Scientist: The target is the bacterial penicillinase repressor: MVCGKLEIDILNSFWNLIEENEDRDISIQDIVDDLSANGIDRAYTTIKTVMDRLTVKSILVRYKVGKKFFYKATMNRREMALDAVQSVAEQFFNGSHIEMMKFIEHECQHLLV

The starting antibody Fv, with each chain numbered sequentially, is: VH: QVQLVQSGAEVKKPGSSVKVSCKASGYSLDFNQIHWVRQAPGQGLEWMGEIDPDAGIADYNQRFKGRVTITADESTSTAYMELSSLRSEDTAVYYCARAESIYIPALGIWGQGTLVTVSS VL: DIVMTQTPLSLSVTPGQPASISCRSSQSLQDLFGRNLLHWYLQKPGQSPQLLIYEVSNRFSGVPDRFSGSGSGTDFTLKISRVEAEDVGVYYCMQDLDQPYTFGQGTKLEIK

A model of the two together, with the target as the first chain:
């Protein structure tokens, strides 16, 4: 139940750290520390496993400097959000972004308050 | 191909500790985690914990909190599991295991198992 | 902890007949990208466990095509289309979505 949430938490942590310093290399420990500072305490090996799964999906790219592994995101927050919107449109609206927008406008009015 | 070769069977007294080794042969330890899984006689499989051998960081099943220590020595391509304060119910076969790669993440490579018998 | 429940716990099959083993999880095993982190292992008598199927339906190297897996979310099935004598052993499902990683209780398969 937490799997989808943890993947997003890791990606948001990644994007937030890069916004603070665009040129930094991001390690597994950097993500662990940032999540912990935000009240999300998860095992190091769990975070490593999820980051490797994101690498298999080409959401992250893993590279080595010396003996340490670092990660780079292949998409920023905006690009990932656009990808998600396209997927929802394809899955539930036959690829029609217009029908998806109509659904949001009509069915989700309570979320706009 | 990577093989995991474990240390031999041990007989221990209650209250003592045991340290089981798991050596990767034909290939040094790499980025993939080494897991420890045990099986009491006639029972199912129980995950004990895992280690990232490059970082030297291990995480444990809370059931074993305070009693299990997992370490790795990169220079010898060997991981270790130490279980302390042994009880008769710790009698089990102890396995190490790992994935072949991040693309096949399930445990595809298993050691031969190490029987640990705890008796008075 | 994610609880993995297998049924049946024991199965006796005539050679050449199909077999089916169910695994149910206490919560969804689906990750953000739609993968279900459910794997199947076989432990033959006197041997270490061996991987059969990873991520629900992918056969591991060297596993015969009479083995297949299906399911999603919380309900998963391992099928053997034609049981052979070499298939005897205990079958385990396992999840690695969240620690502690957990196994089902096992299903012992025997030949009639």
């Amino acid at each position: 139940m937490v799997c989808g949430k943890l993947e997003i938490d890791i990606l948001n942590s990644f994007w937030n750290l890069i916004e603070e310093n665009e040129d930094r290399d991001i390690s597994i420990q950097d993500i662990v520390d940032d999540l912990s500072a935000n009240g999300i305490d998860r095992a190091y090996t769990t975070i490593k496993t999820v980051m490797d799964r994101l690498t298999v999906k080409s959401i992250l790219v893993r590279y080595k400097v010396g003996k340490k592994f670092f990660y780079k995101a292949t998409m920023n927050r905006r690009e990932m959000a656009l990808d998600a919107v396209q997927s929802v449109a394809e899955q539930f609206f036959n690829g029609s972004h217009i029908e998806m927008m109509k659904f949001i406008e009509h069915e989700c009015q309570h979320l706009l308050v | 191909q990577v093989q995991l070769v474990q240390s031999g069977a041990e007989v221990k007294k209650p209250g003592s500790s045991v340290k089981v080794s798991c050596k990767a042969s034909g290939y040094s330890l790499d980025f993939n985690q080494i897991h420890w899984v045990r099986q009491a006689p006639g029972q199912g499989l129980e995950w004990m914990g895992e280690i990232d051998p490059d970082a030297g960081i291990a995480d444990y099943n809370q059931r074993f909190k305070g009693r299990v220590t997992i370490t790795a020595d990169e220079s010898t391509s060997t991981a270790y599991m130490e279980l302390s304060s042994l009880r008769s119910e710790d009698t089990a076969v102890y396995y190490c295991a790992r994935a072949e790669s991040i693309y096949i993440p399930a445990l595809g490579i298993w050691g031969q198992g190490t029987l640990v018998t705890v008796s008075s | 902890d994610i609880v993995m429940t297998q049924t049946p716990l024991s199965l006796s099959v005539t050679p050449g007949q199909p077999a089916s083993i169910s695994c149910r999880s206490s919560q969804s095993l689906q990750d953000l990208f739609g993968r279900n982190l459910l794997h199947w292992y076989l432990q033959k008598p006197g041997q270490s466990p061996q991987l059969l199927i990873y991520e629900v339906s992918n056969r591991f190297s060297g596993v015969p095509d009479r083995f297949s897996g299906s399911g999603s979310g919380t309900d998963f099935t391992l099928k053997i289309s034609r049981v052979e004598a070499e298939d005897v052993g205990v079958y385990y499902c396992m999840q690695d979505l969240d620690q502690p990683y957990t196994f089902g209780q096992g299903t012992k398969l025997e030949i009639k």

Colleague: All structures and binding effects here are a model's presumably reasonable estimates, not measurements.

Scientist: What happens with light Leu32Ser and Asp96Thr?

Colleague: Predicted binding is essentially unchanged, so the start remains the incumbent. Serine still hydrogen-bonds to target Glu7 but gives up leucine's packing against Glu7 and Ile8. Threonine keeps a backbone hydrogen bond to target Arg53 without the salt bridge, which appears dispensable.

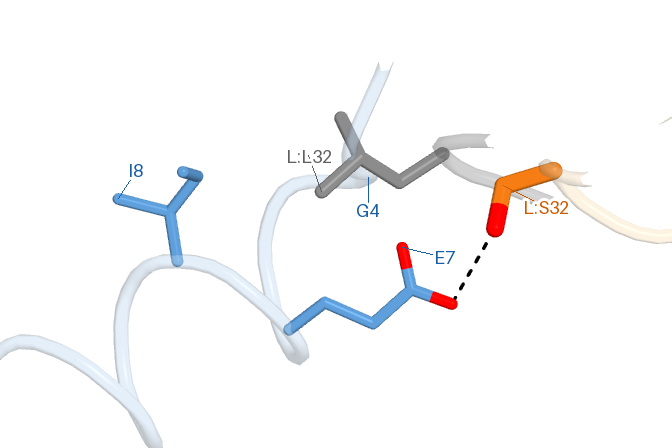
Light Leu32Ser is shown with the old side chain gray, the new one orange, and target Gly4, Glu7 and Ile8 blue. Each close-up shows one of several predicted models, with close polar atoms joined by dashes; the description keeps to bonds found in a majority of the models.

Scientist: And heavy Asp52Phe and Tyr103Gln with light Phe33Tyr?

Colleague: Predicted affinity is much lower. The aspartate bonded to target Tyr44 and Lys48, the tyrosine touched target Val56, and the phenylalanine nestled among target Leu54, Ile59 and Met80. Losing the Lys48 salt bridge may matter, but the new pose is unreliable.

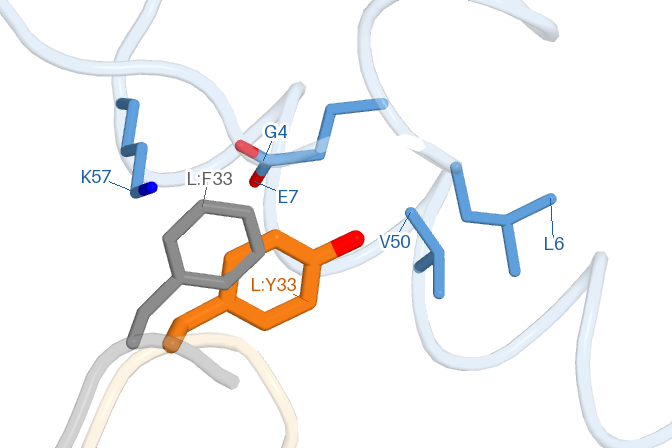
Light Phe33Tyr appears near target Glu7, Val50 and Lys57, with the old binder overlaid on the new pose.

Scientist: What about heavy Phe31Asn and Asp52Ser?

Colleague: Predicted binding is reduced. Small polar residues replace a ring lying against target Ile28, Arg62 and Phe69 and an acid paired with target Lys48. Their own contacts are uncertain.

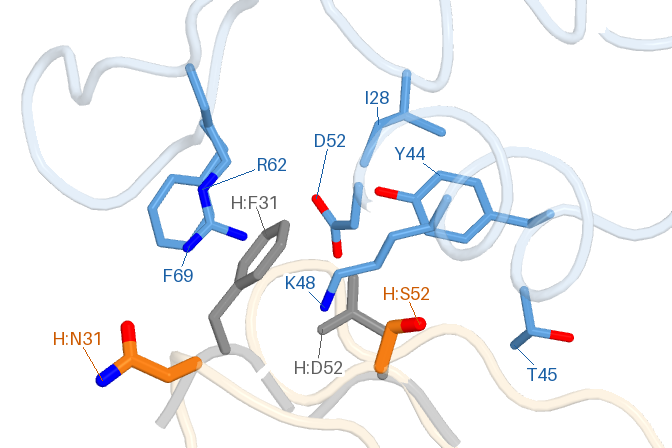
Heavy Phe31Asn and Asp52Ser are drawn with target Tyr44, Lys48, Arg62 and Phe69.

Scientist: Heavy Asp59Met with light Gln27Ser?

Colleague: That design has far lower predicted affinity and no dependable placement. The glutamine had no consistent contact, whereas the aspartate hydrogen-bonded to target Thr45's backbone and side chain. Methionine cannot readily do that, making it the likelier cause.

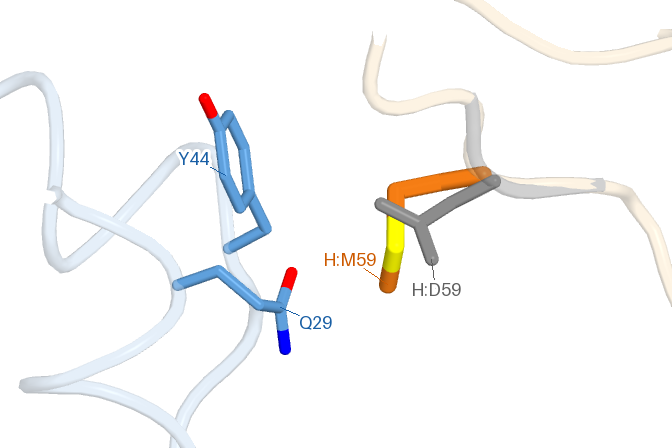
Heavy Asp59Met appears with target Gln29 and Tyr44, the old binder overlaid on the new pose.

Scientist: How do heavy Tyr103Asp and light Leu37Ile fare?

Colleague: Predicted binding is about the same, and the incumbent stays. Isoleucine rests against target Arg53 as leucine did. Aspartate only grazes target Val56, suggesting that tyrosine's packing there contributes little.

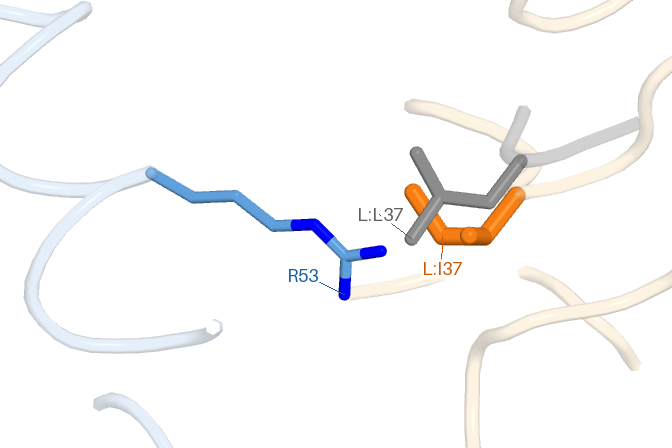
Light Leu37Ile is shown beside target Arg53.

Scientist: Heavy Asp59Gln and light Phe33Val?

Colleague: Predicted binding is sharply reduced. This removes the acid at target Thr45 and shrinks the side chain at target Leu54, Ile59 and Met80. Either could hurt, and the new contacts cannot be trusted.

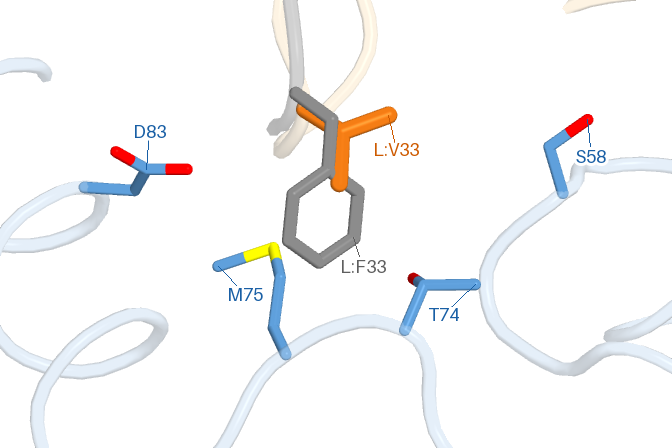
Light Phe33Val appears with target Ser58, Thr74, Met75 and Asp83, the old binder overlaid on the new pose.

Scientist: What about heavy Tyr103Gln and Pro105Met?

Colleague: Predicted binding is improved, making this the incumbent. Proline had no stable contact, but methionine reaches from CDR-H3 to target Asp52 and Arg53. That added packing plausibly outweighs glutamine's fainter contact with target Val56 and heavy Phe31's lost hold on target Ile28 and Lys48, though neither substitution is isolated.

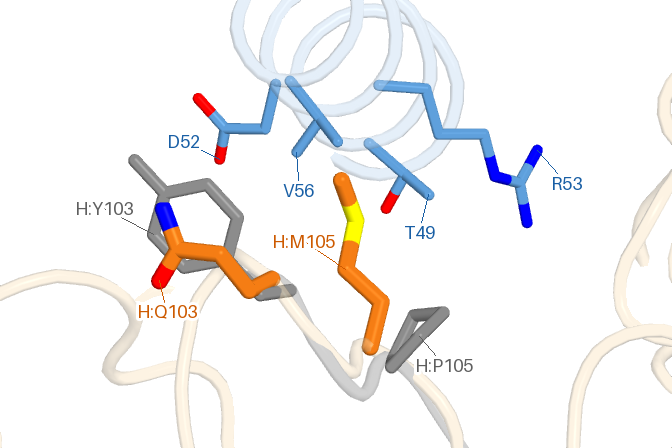
Heavy Pro105Met and Tyr103Gln are drawn with target Thr49, Asp52, Arg53 and Val56.

Scientist: And heavy Asp30Tyr with Glu50His?

Colleague: Predicted affinity is much lower than the incumbent's. The aspartate's backbone bonded to target Arg62, and the glutamate lay against target Thr45. Rings may fit poorly here, but the pose is too uncertain to tell.

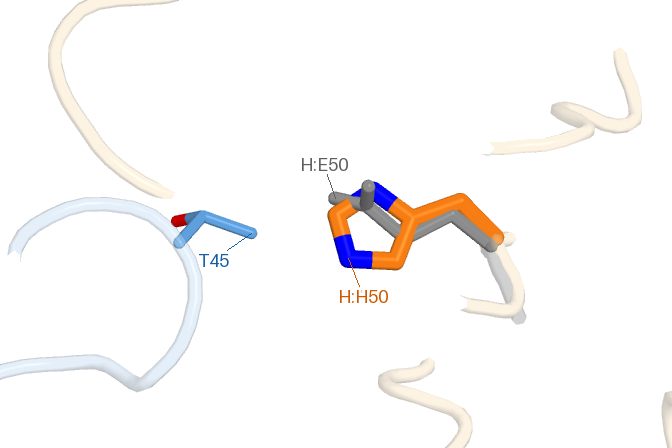
Heavy Glu50His appears near target Thr45, with the old binder overlaid on the new pose.

Scientist: Heavy Asp59Tyr and light Phe33Gln?

Colleague: They greatly reduce predicted binding and leave the pose in doubt. The acid bonding to target Thr45 disappears, and a polar amide replaces the ring at the target's hydrophobic patch around Ile59. Both are plausible causes.

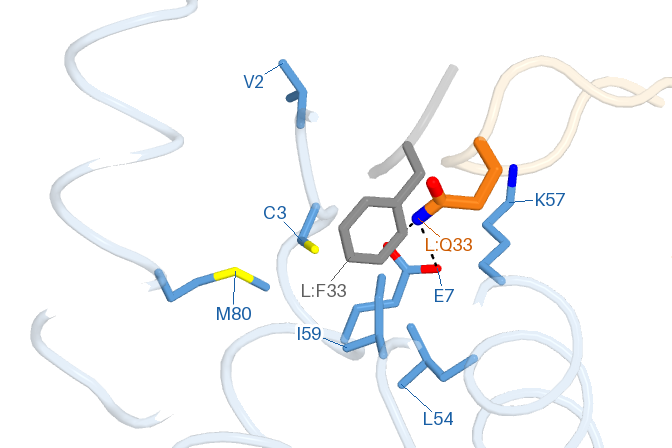
Light Phe33Gln is shown with target Glu7, Leu54, Lys57, Ile59 and Met80.

Scientist: How about light Leu37Tyr and Leu97Phe?

Colleague: Predicted affinity is higher, and both carry forward. Tyrosine preserves the packing against target Arg53 and adds a hydrogen bond to target Lys57, which also gains a salt bridge from light Asp31. Phenylalanine, like the leucine before it, merely brushes target Arg53, so tyrosine seems the likelier contributor, without being tested alone.

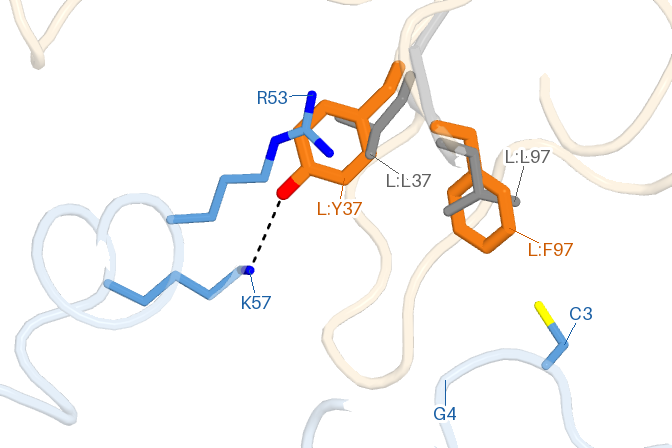
Light Leu37Tyr and Leu97Phe are drawn with target Cys3, Gly4, Arg53 and Lys57.

Scientist: Heavy Phe31Trp and Gln33Leu, plus light Asp31Lys?

Colleague: Predicted binding is strongly reduced. Tryptophan loses phenylalanine's contact with target Asp52. Target Lys48 loses both the glutamine's hydrogen bond and its salt bridge with heavy Asp52. The new lysine trades a salt bridge to target Lys57 for a position near target Arg53, where like charges probably repel.

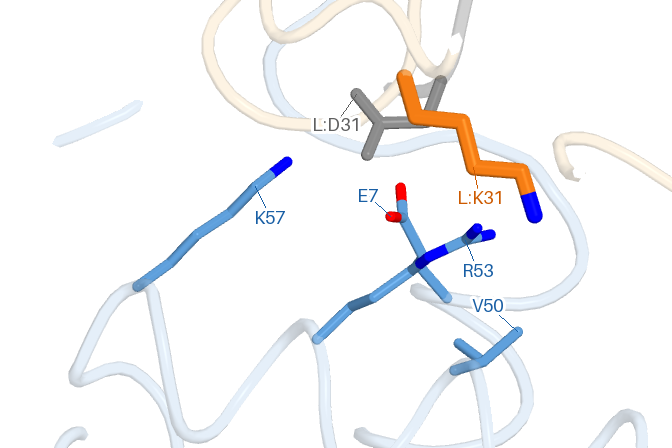
Light Asp31Lys is shown among target Glu7, Val50, Arg53 and Lys57.

Scientist: Heavy Gln33Asp and Ile102Ala, plus light Arg35Thr?

Colleague: This design improves predicted binding and becomes the incumbent. Aspartate turns a hydrogen bond to target Lys48 into a salt bridge, and threonine hydrogen-bonds to target Lys57, where arginine only packed. Alanine sheds most of isoleucine's contact around target Val56, while heavy Phe31 settles against target Arg62 and Phe69. Better charge matching at both lysines may explain the joint gain.

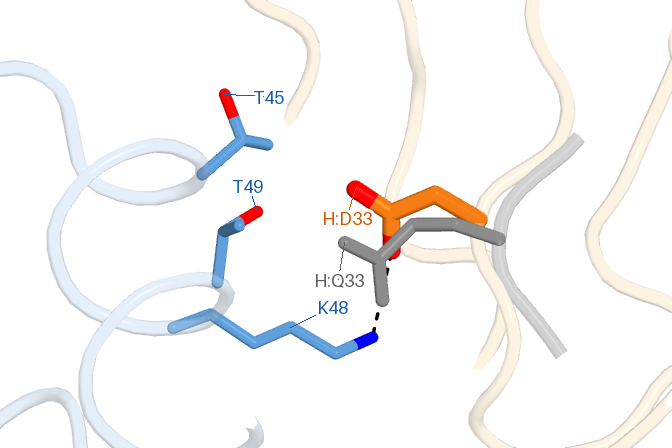
Heavy Gln33Asp is drawn with target Thr45, Lys48 and Thr49.

Scientist: What of heavy Phe31Ile and Gln103Met with light Asp31Tyr?

Colleague: Predicted affinity is lower. Methionine packs more closely against target Val56, and tyrosine meets target Cys3, Gly4, Glu7 and Val50. These apparently fail to repay losing phenylalanine's contact with target Arg62 and aspartate's salt bridge to target Lys57.

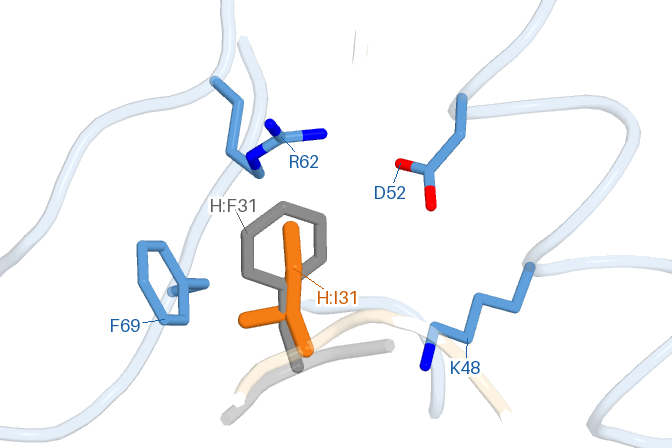
Heavy Phe31Ile is shown with target Lys48, Asp52, Arg62 and Phe69.

Scientist: Heavy Phe31Tyr and light Thr35Tyr?

Colleague: Predicted binding is effectively unchanged, so neither is kept. The heavy tyrosine retains the ring contacts and adds hydrogen bonds to target Asp52 and Tyr71. The light one exchanges a hydrogen bond to target Lys57 for packing. The effects may cancel, or both may be small.

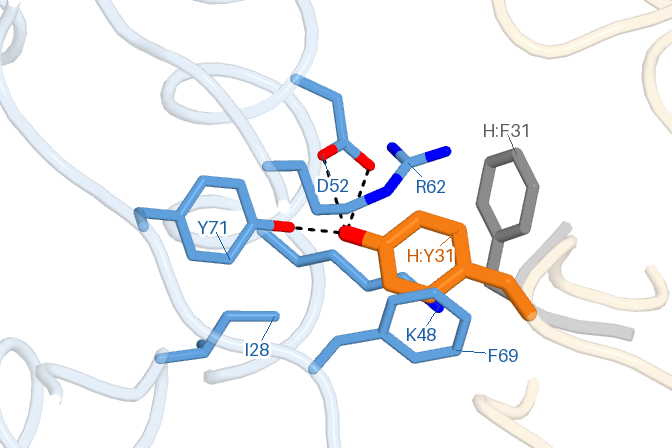
Heavy Phe31Tyr is drawn with target Asp52, Arg62, Phe69 and Tyr71.

Scientist: And heavy Asp33Gln, Ala55Asp and Ile57Phe?

Colleague: Together they reduce predicted binding. Heavy positions 55 and 57 still contact target Tyr44, even adding a hydrogen bond. But glutamine hardly reaches target Lys48, and heavy Phe31 loses its contacts. The missing salt bridge may be partly responsible.

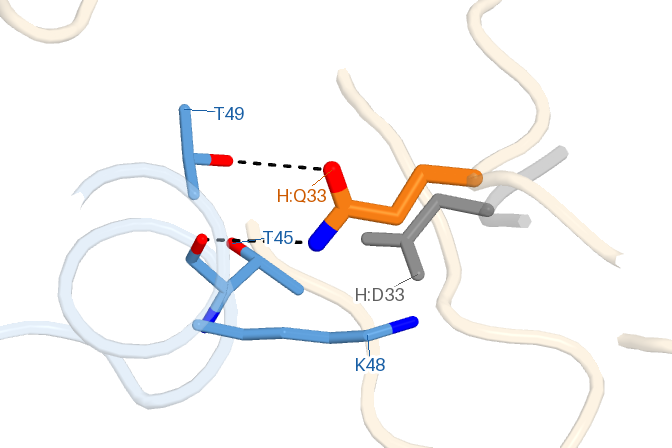
Heavy Asp33Gln is shown near target Thr45, Lys48 and Thr49.

Scientist: Heavy Ala55Leu with Asp59Tyr?

Colleague: Predicted affinity is lower. Leucine touches target Tyr44 as alanine did. Tyrosine still lies against target Ala43 and Thr45 but lacks aspartate's hydrogen bonds, suggesting that packing alone is insufficient there.

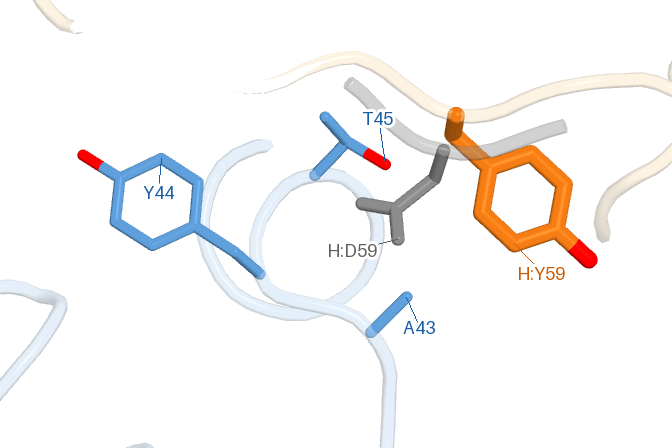
Heavy Asp59Tyr is drawn with target Ala43, Tyr44 and Thr45.

Scientist: What about heavy Asp52Gln and Asp59Phe?

Colleague: Predicted binding is greatly reduced. Both positions keep their packing, but their hydrogen bonds to target Tyr44 and Thr45 and salt bridge to target Lys48 vanish. This again points to the carboxylates.

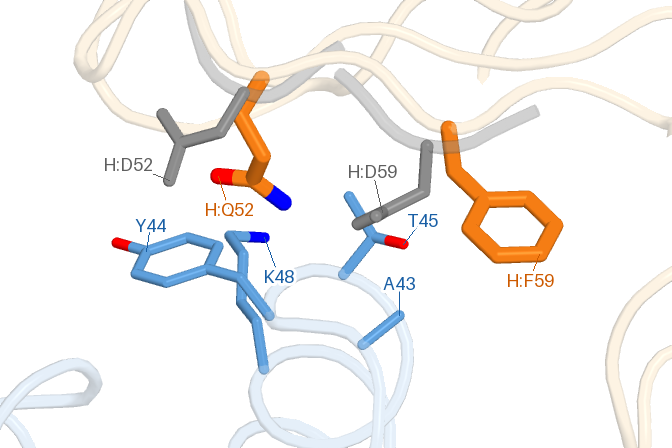
Heavy Asp52Gln and Asp59Phe are shown with target Ala43, Tyr44, Thr45 and Lys48.

Scientist: Which design is best overall?

Colleague: The incumbent, with far higher predicted affinity than the start. It carries heavy Gln33Asp, Ile102Ala, Tyr103Gln and Pro105Met, and light Arg35Thr, Leu37Tyr and Leu97Phe: VH: QVQLVQSGAEVKKPGSSVKVSCKASGYSLDFNDIHWVRQAPGQGLEWMGEIDPDAGIADYNQRFKGRVTITADESTSTAYMELSSLRSEDTAVYYCARAESAQIMALGIWGQGTLVTVSS VL: DIVMTQTPLSLSVTPGQPASISCRSSQSLQDLFGTNYLHWYLQKPGQSPQLLIYEVSNRFSGVPDRFSGSGSGTDFTLKISRVEAEDVGVYYCMQDFDQPYTFGQGTKLEIK

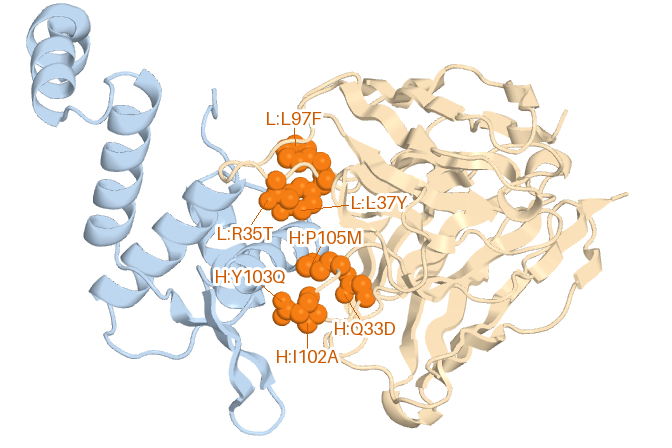
The whole complex shows the target pale blue, the binder pale orange, and side chains differing from the start as orange spheres.

Scientist: So what does this target want from a binder?

Colleague: The predictions favor acids at heavy 33 and 52 for target Lys48, and aspartate at heavy 59 for target Thr45. Around target Arg53 and Lys57, they favor methionine packing from heavy 105, an acid at light 31 and a hydrogen-bonding tyrosine at light 37, with neutral threonine or tyrosine at light 35. They also favor phenylalanine or tyrosine at heavy 31 against target Arg62 and Phe69. Light Phe33 suits the hydrophobic patch, although every replacement coincides with losing a heavy-chain acid.

Avoid replacing heavy Asp52 or Asp59, putting positive charge near target Arg53, or trading salt bridges to the two lysines for bulk. Because the substitutions come in groups, each preference remains an inference.